Scientist: The target is the ABC transporter C-terminal domain-containing protein from Tepidimonas sp.: TPSHPATDASAALPTPQRRLGYKERRELEALPGRIEALEAEQRTIEAELGNGTLYGRDPQRAQALAERHAAIEVALMEALERWEALDGWAREESRGSR

The starting antibody Fv, numbered sequentially along each of its heavy (HC) and light (LC) chains, is: VH: QVQLVQSGAEVKKPGSSVKVSCKASGGSIRDLAISWVRQAPGQGLEWMGWILPIFGLTNYAQKFQGRVIITADESSNTAYMELNSLKSEDTAVYYCAKQPNLLEFLFLDDDDDDEEIWGQGTMVTVSS VL: DIVLTQTPLSLPVSLGDQASISCRSSQSLPRRQRYTSRHWYLQKPGQSPKLLIYKADKRASGVPDRFSGSGSGTDFTLKISRVEAEDLGVYFCSQTFGYRLYTFGAGTKLELK

Colleague: Every structure and outcome here is a computed prediction, with no lab measurement behind it.

Scientist: The first variant combines HC L57Y, LC R31L and LC Y35W. HC Leu57 touches target Ala70. LC Arg31 and Tyr35 both bond to target Glu39 and rest against Leu80. Does predicted binding improve?

Colleague: No, it is predicted to be far worse, with no reliable pose. Losing the arginine's charge and the tyrosine's hydroxyl may matter, but the swaps can't be separated.

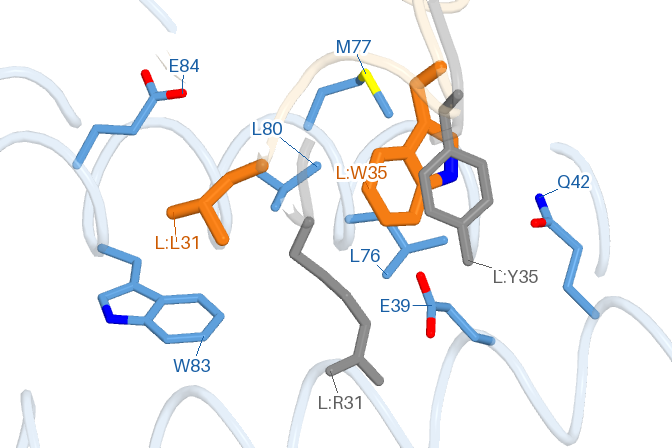
LC Y35W and R31L near target Glu39, Leu80 and Trp83, with old side chains gray, new ones orange and target residues blue. Dashes in these pictures mark polar contacts in a single prediction; the discussion ignores those that don't recur across predictions.

Scientist: Take LC Y35W with HC G56Q, where the glycine has no steady target contact. Is it true that modelled binding is poorer than the running best's?

Colleague: Yes, and the placement is uncertain. Tryptophan may fit badly against target Leu76 and Leu80, or the HC loop may need glycine's flexibility.

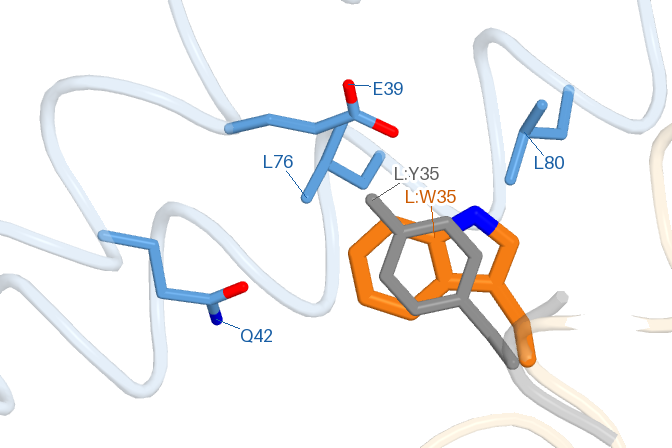
LC Y35W beside target Glu39, Leu76 and Leu80.

Scientist: HC Leu102, in CDR-H3, makes no lasting contact. Does L102K lose predicted affinity?

Colleague: No, predicted affinity is preserved. Lysine also stays clear of the target, which probably explains the tolerance. LC Arg31 trades its salt bridge with target Glu39 for one with Asp87. The starting design remains the running best.

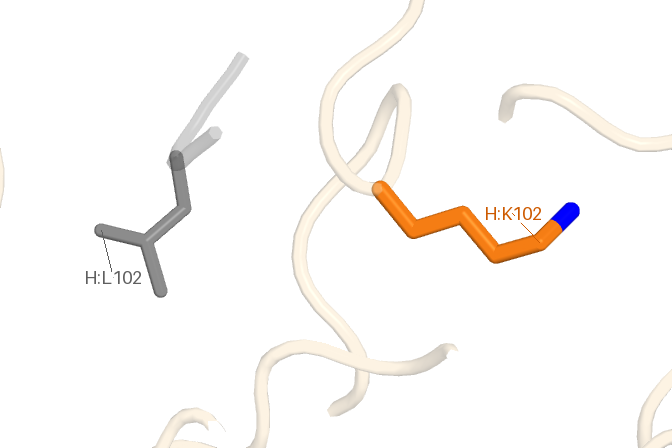
HC L102K, with no target residue near enough to draw.

Scientist: LC Arg31 forms a salt bridge with target Glu39 and lies against Leu80 and Trp83. Is predicted binding preserved, improved or reduced by R31D alone?

Colleague: Reduced, with no dependable pose. Aspartate would put a negative charge near target Glu39, so repulsion is a plausible cause.

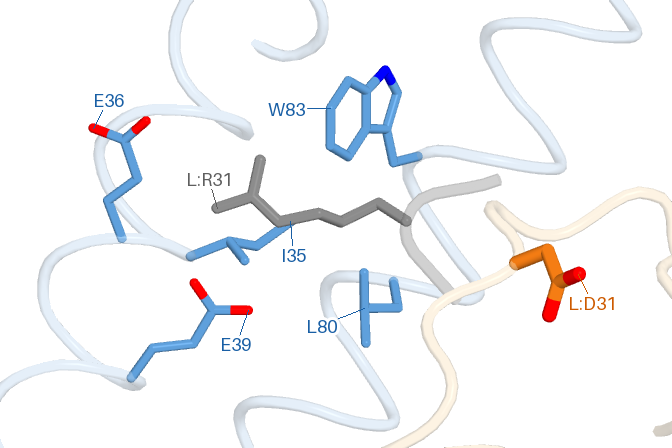
LC R31D near target Glu36, Glu39, Leu80 and Trp83.

Scientist: HC Leu57 touches target Ala70, HC Leu106 touches His69, and LC Phe97 covers Met77 and Leu80. Do HC L57E, HC L106I and LC F97M together improve predicted binding?

Colleague: No, it is predicted to be much worse, and the complex is uncertain. Charging one hydrophobic contact while reshaping the others could spoil the fit, though no swap can be singled out.

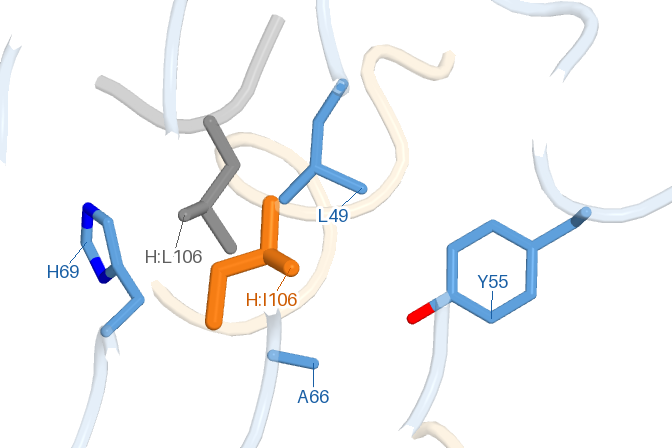
HC L106I among target Leu49, Tyr55, Ala66 and His69.

Scientist: Consider LC F97K alone, at that same CDR-L3 position. Am I right to expect poorer binding?

Colleague: Yes, the prediction is worse, with no trustworthy placement. Target Met77 and Leu80 form a greasy patch that probably suits an aromatic ring better than a charged amine.

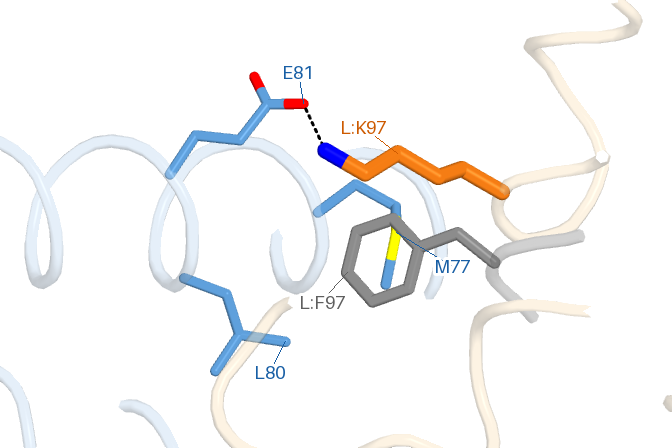
LC F97K beside target Met77, Leu80 and Glu81.

Scientist: LC Leu29, in CDR-L1, rests on target Trp83 and Glu84, and its backbone hydrogen-bonds to Glu84. Does L29D lose predicted affinity?

Colleague: No, predicted affinity holds. Aspartate still touches target Glu84, despite their like charges, but loses the Trp83 contact and the backbone bond. The contacts don't explain the tolerance, and the swap isn't kept.

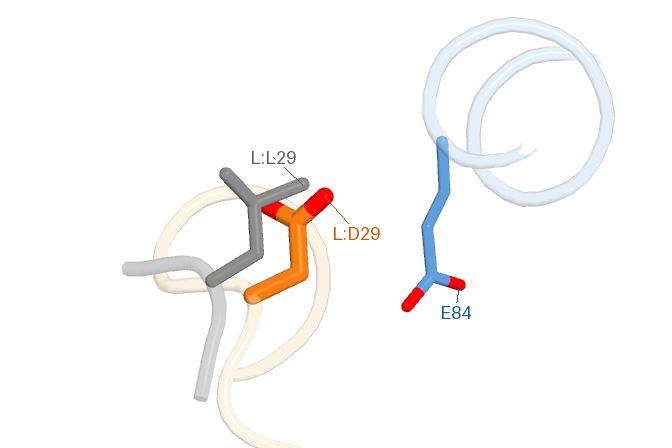
LC L29D beside target Glu84.

Scientist: LC Ser28 grazes target Glu84, while LC Tyr35 hydrogen-bonds to Glu39 and lies against Leu76 and Leu80. Is predicted binding preserved, improved or reduced by LC S28D with Y35Q?

Colleague: Reduced, and the pose is unreliable. An added acid near target Glu84 or the missing ring could be responsible.

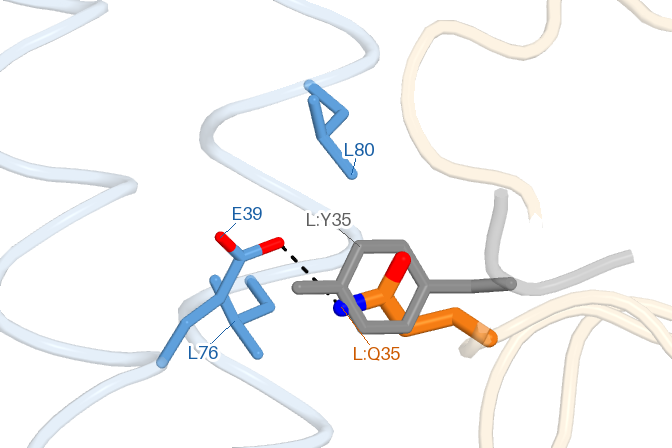
LC Y35Q near target Glu39, Leu76 and Leu80.

Scientist: Neither HC Phe105 nor HC Leu108, in CDR-H3, touches the target steadily. Do F105K and L108F improve predicted binding?

Colleague: Yes, and this becomes the running best. HC Lys105 stays off the target, while HC Phe108 takes over from HC Phe107 against target Tyr55. HC Arg30 and Ile54 also reach that tyrosine, and HC Leu103 meets target His69. Fuller packing around Tyr55 may explain it, though neither swap is isolated.

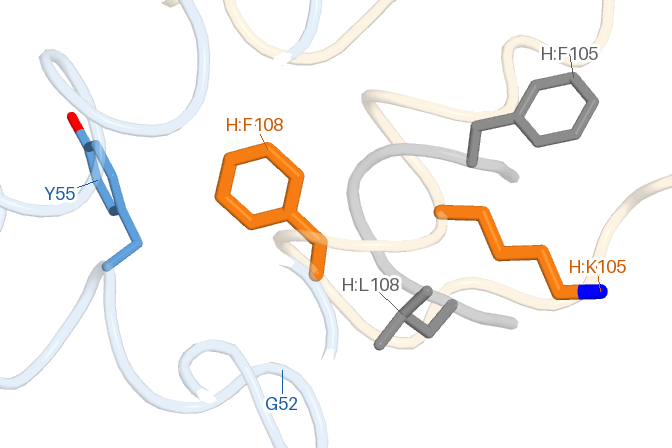
HC L108F and F105K, with target Gly52 and Tyr55.

Scientist: HC Phe55, in CDR-H2, now contacts target Tyr55, Gln63 and Ala66, with a backbone hydrogen bond to Gln63. Is it true that F55Q is predicted to bind more poorly?

Colleague: Yes, far more poorly, with no credible pose. Glutamine could still offer the backbone bond, so the likely loss is the ring's broad nonpolar surface.

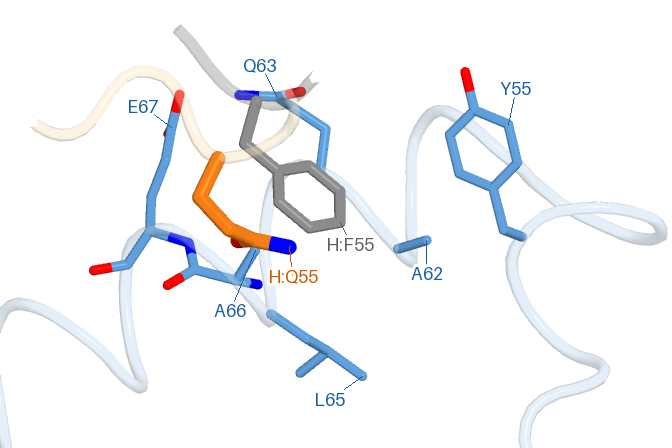
HC F55Q among target Tyr55, Gln63 and Ala66.

Scientist: HC Phe107 now sits against target Leu49, Ala62, Leu65 and Ala66. LC Arg32 forms salt bridges with target Glu81 and Glu84. Does HC F107K with LC R32E lose predicted affinity?

Colleague: Yes, predicted affinity falls. Neither new residue holds a contact, the pose shifts, and HC Arg30, Ile54 and Phe55 leave target Tyr55. Lysine in a hydrophobic patch and glutamate facing acids are both plausible causes.

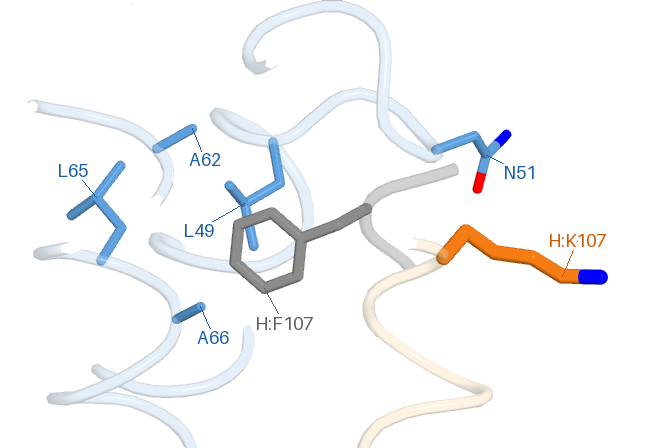
HC F107K near target Leu49, Ala62, Leu65 and Ala66.

Scientist: Now pair HC F107V with LC Y99S. LC Tyr99 hydrogen-bonds to target His69, leans on Glu73 and bonds to it through the backbone. Is predicted binding preserved, improved or reduced?

Colleague: Improved, giving a new running best. HC Val107 nestles against target Tyr55. LC Ser99 gives up His69 but keeps the backbone bond to Glu73 and adds a side-chain one. Valine stays nonpolar and serine's hydroxyl suits a carboxylate, so either could contribute.

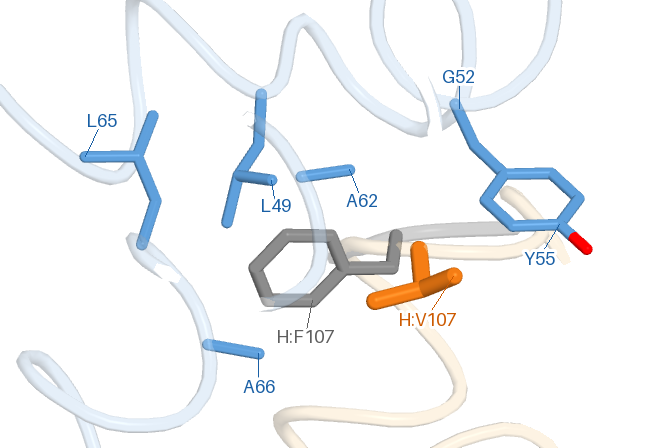
HC F107V near target Leu49, Tyr55 and Ala62.

Scientist: HC Leu103 touches target Ala66 and His69, while HC Phe108 has no steady contact in this running best. Do L103F and F108Y improve predicted binding?

Colleague: No, the prediction worsens. Neither ring holds a contact, the binder shifts, and HC Leu57 leaves target Ala70. Phenylalanine may be too bulky against the helix, but the tyrosine could share the blame.

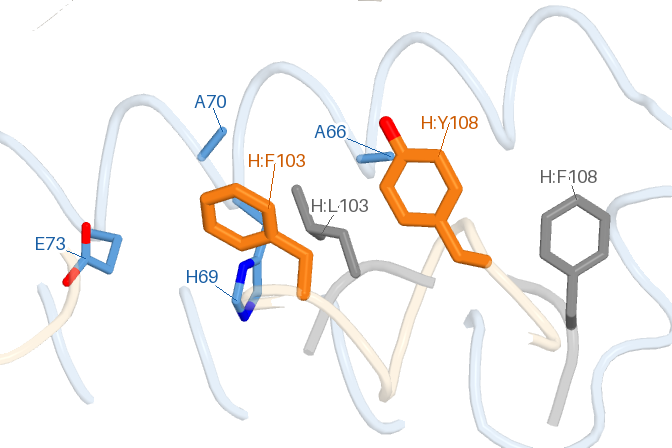
HC L103F and F108Y, with target Ala66, His69 and Ala70.

Scientist: LC Arg31 and Tyr35 still bond to target Glu39 and touch Leu80. Is it true that LC R31L with Y35D has poorer predicted binding?

Colleague: No, predicted binding is comparable. LC Leu31 only brushes target Leu80, LC Asp35 makes no steady contact, and LC Arg34 loses its bridge to Glu39. Meanwhile HC Leu106 gains a backbone bond with target Asn51, and HC Phe108 returns to Tyr55. Those may compensate, so the Glu39 bonds look dispensable in this background. The running best stands.

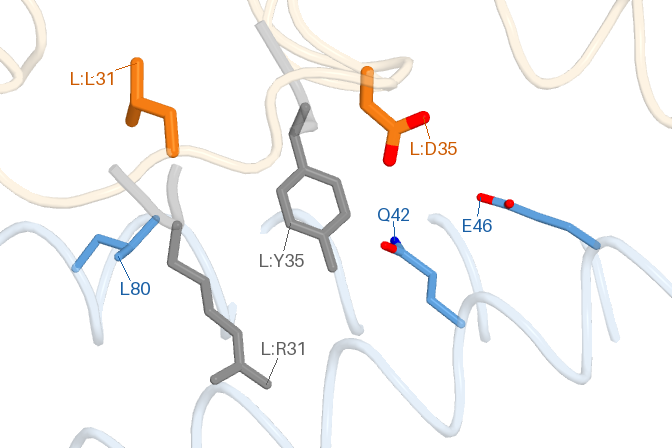
LC Y35D and R31L, with target Gln42, Glu46 and Leu80.

Scientist: LC Arg100, in CDR-L3, only skims target Glu73 and Val74. Does R100V lose predicted affinity?

Colleague: No, it gains predicted affinity and becomes the running best. Valine settles against target Glu73, Val74 and Met77, and HC Phe108 contacts Tyr55. The arginine had no salt bridge to lose, and a compact hydrophobic group probably fits this surface better.

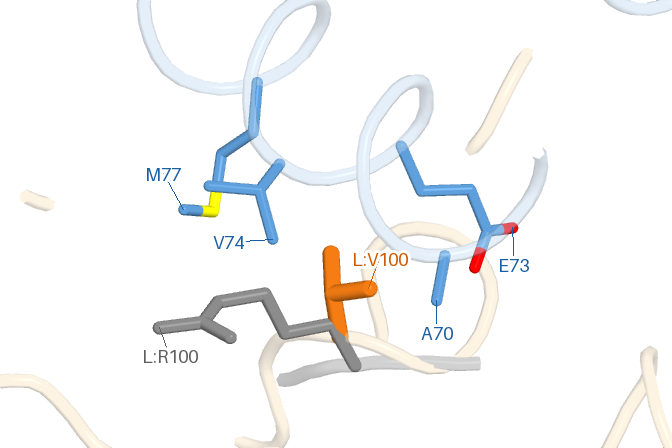
LC R100V against target Glu73, Val74 and Met77.

Scientist: HC Pro100 has no steady contact, HC Asp109 touches target Asn51, and LC Leu101 touches Met77. Is predicted binding preserved, improved or reduced by HC P100I, HC D109G and LC L101S?

Colleague: Improved, and all three carry forward. HC Ile100 stays off the target, HC Gly109 lightly touches Asn51 and Gly52, and LC Ser101 keeps Met77. The HC Asp110 backbone now bonds to target Asn51, and LC Arg32 regains its bridge to Glu81. CDR-H3 may settle more easily, but the credit can't be divided.

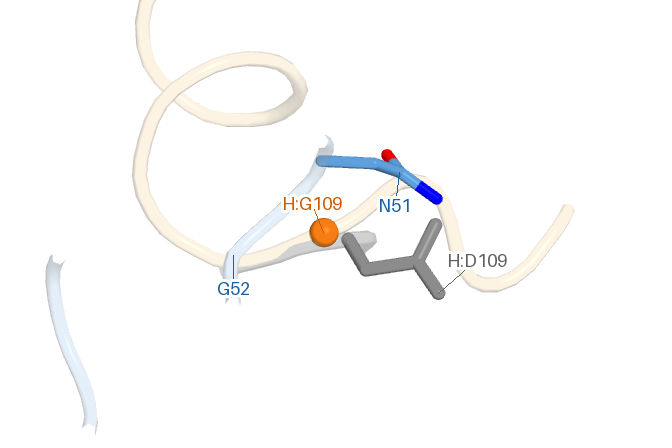
HC D109G beside target Asn51 and Gly52.

Scientist: LC Arg32 also rests on target Leu80, and LC Val100 now touches Glu73 and Val74. Do LC R32F and V100L improve predicted binding?

Colleague: No, the prediction is roughly neutral, so neither is kept. LC Phe32 lies along target Leu80, Glu81 and Glu84, and LC Leu100 extends to Met77. Added packing may offset the lost salt bridge.

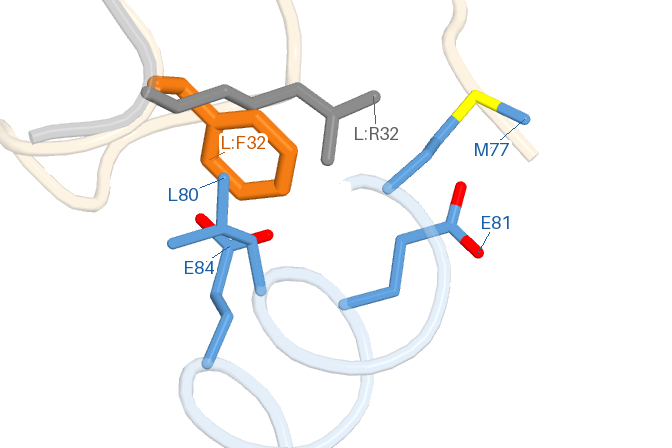
LC R32F near target Leu80, Glu81 and Glu84.

Scientist: HC Glu115 and LC Tyr102 have no stable target contacts. Am I right to expect poorer binding from HC E115R with LC Y102I?

Colleague: No, predicted binding is about the same. Neither replacement engages the target, which probably explains it.

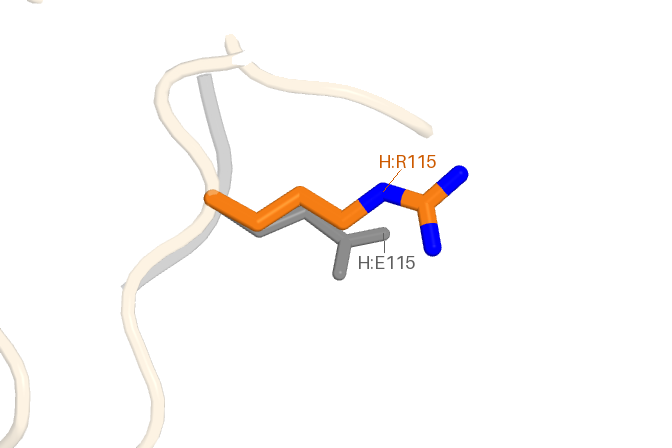
HC E115R, with no target residue within drawing range.

Scientist: Which design is best overall?

Colleague: The one carrying HC P100I, F105K, F107V, L108F and D109G with LC Y99S, R100V and L101S. Its predicted binding is far better than the start's, and its modelled interface is confident: VH: QVQLVQSGAEVKKPGSSVKVSCKASGGSIRDLAISWVRQAPGQGLEWMGWILPIFGLTNYAQKFQGRVIITADESSNTAYMELNSLKSEDTAVYYCAKQINLLEKLVFGDDDDDEEIWGQGTMVTVSS VL: DIVLTQTPLSLPVSLGDQASISCRSSQSLPRRQRYTSRHWYLQKPGQSPKLLIYKADKRASGVPDRFSGSGSGTDFTLKISRVEAEDLGVYFCSQTFGSVSYTFGAGTKLELK

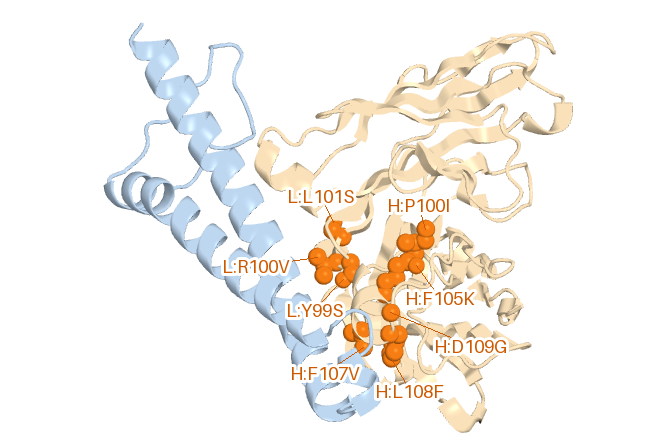
The final complex, with the target pale blue, the binder pale orange and side chains that differ from the start as orange spheres.

Scientist: What does this target want from a binder?

Colleague: The predictions favor hydrophobic coverage along its helices. HC Ile54, Phe55, Val107 and Phe108 gather around target Tyr55, while HC Leu57, Leu103 and Leu106 cover the stretch from Ala66 to His69. LC Phe97 covers target Leu76, Met77 and Leu80. Single swaps support the rings at HC 55 and LC 97, and valine over arginine at LC 100. Serine at LC 99 suits target Glu73, and glycine at HC 109 fits beside Asn51, though both arrive with other swaps.

CDR-L1 meets target Glu39, Glu81 and Glu84 with arginines and LC Tyr35, but uncharged residues can be tolerated at LC 31 and 32. The predictions argue against glutamine at HC 55, lysine at LC 97 and aspartate at LC 31. On the weaker evidence of combined swaps, they also discourage glutamate at LC 32, lysine at HC 107 and extra bulk at HC 103.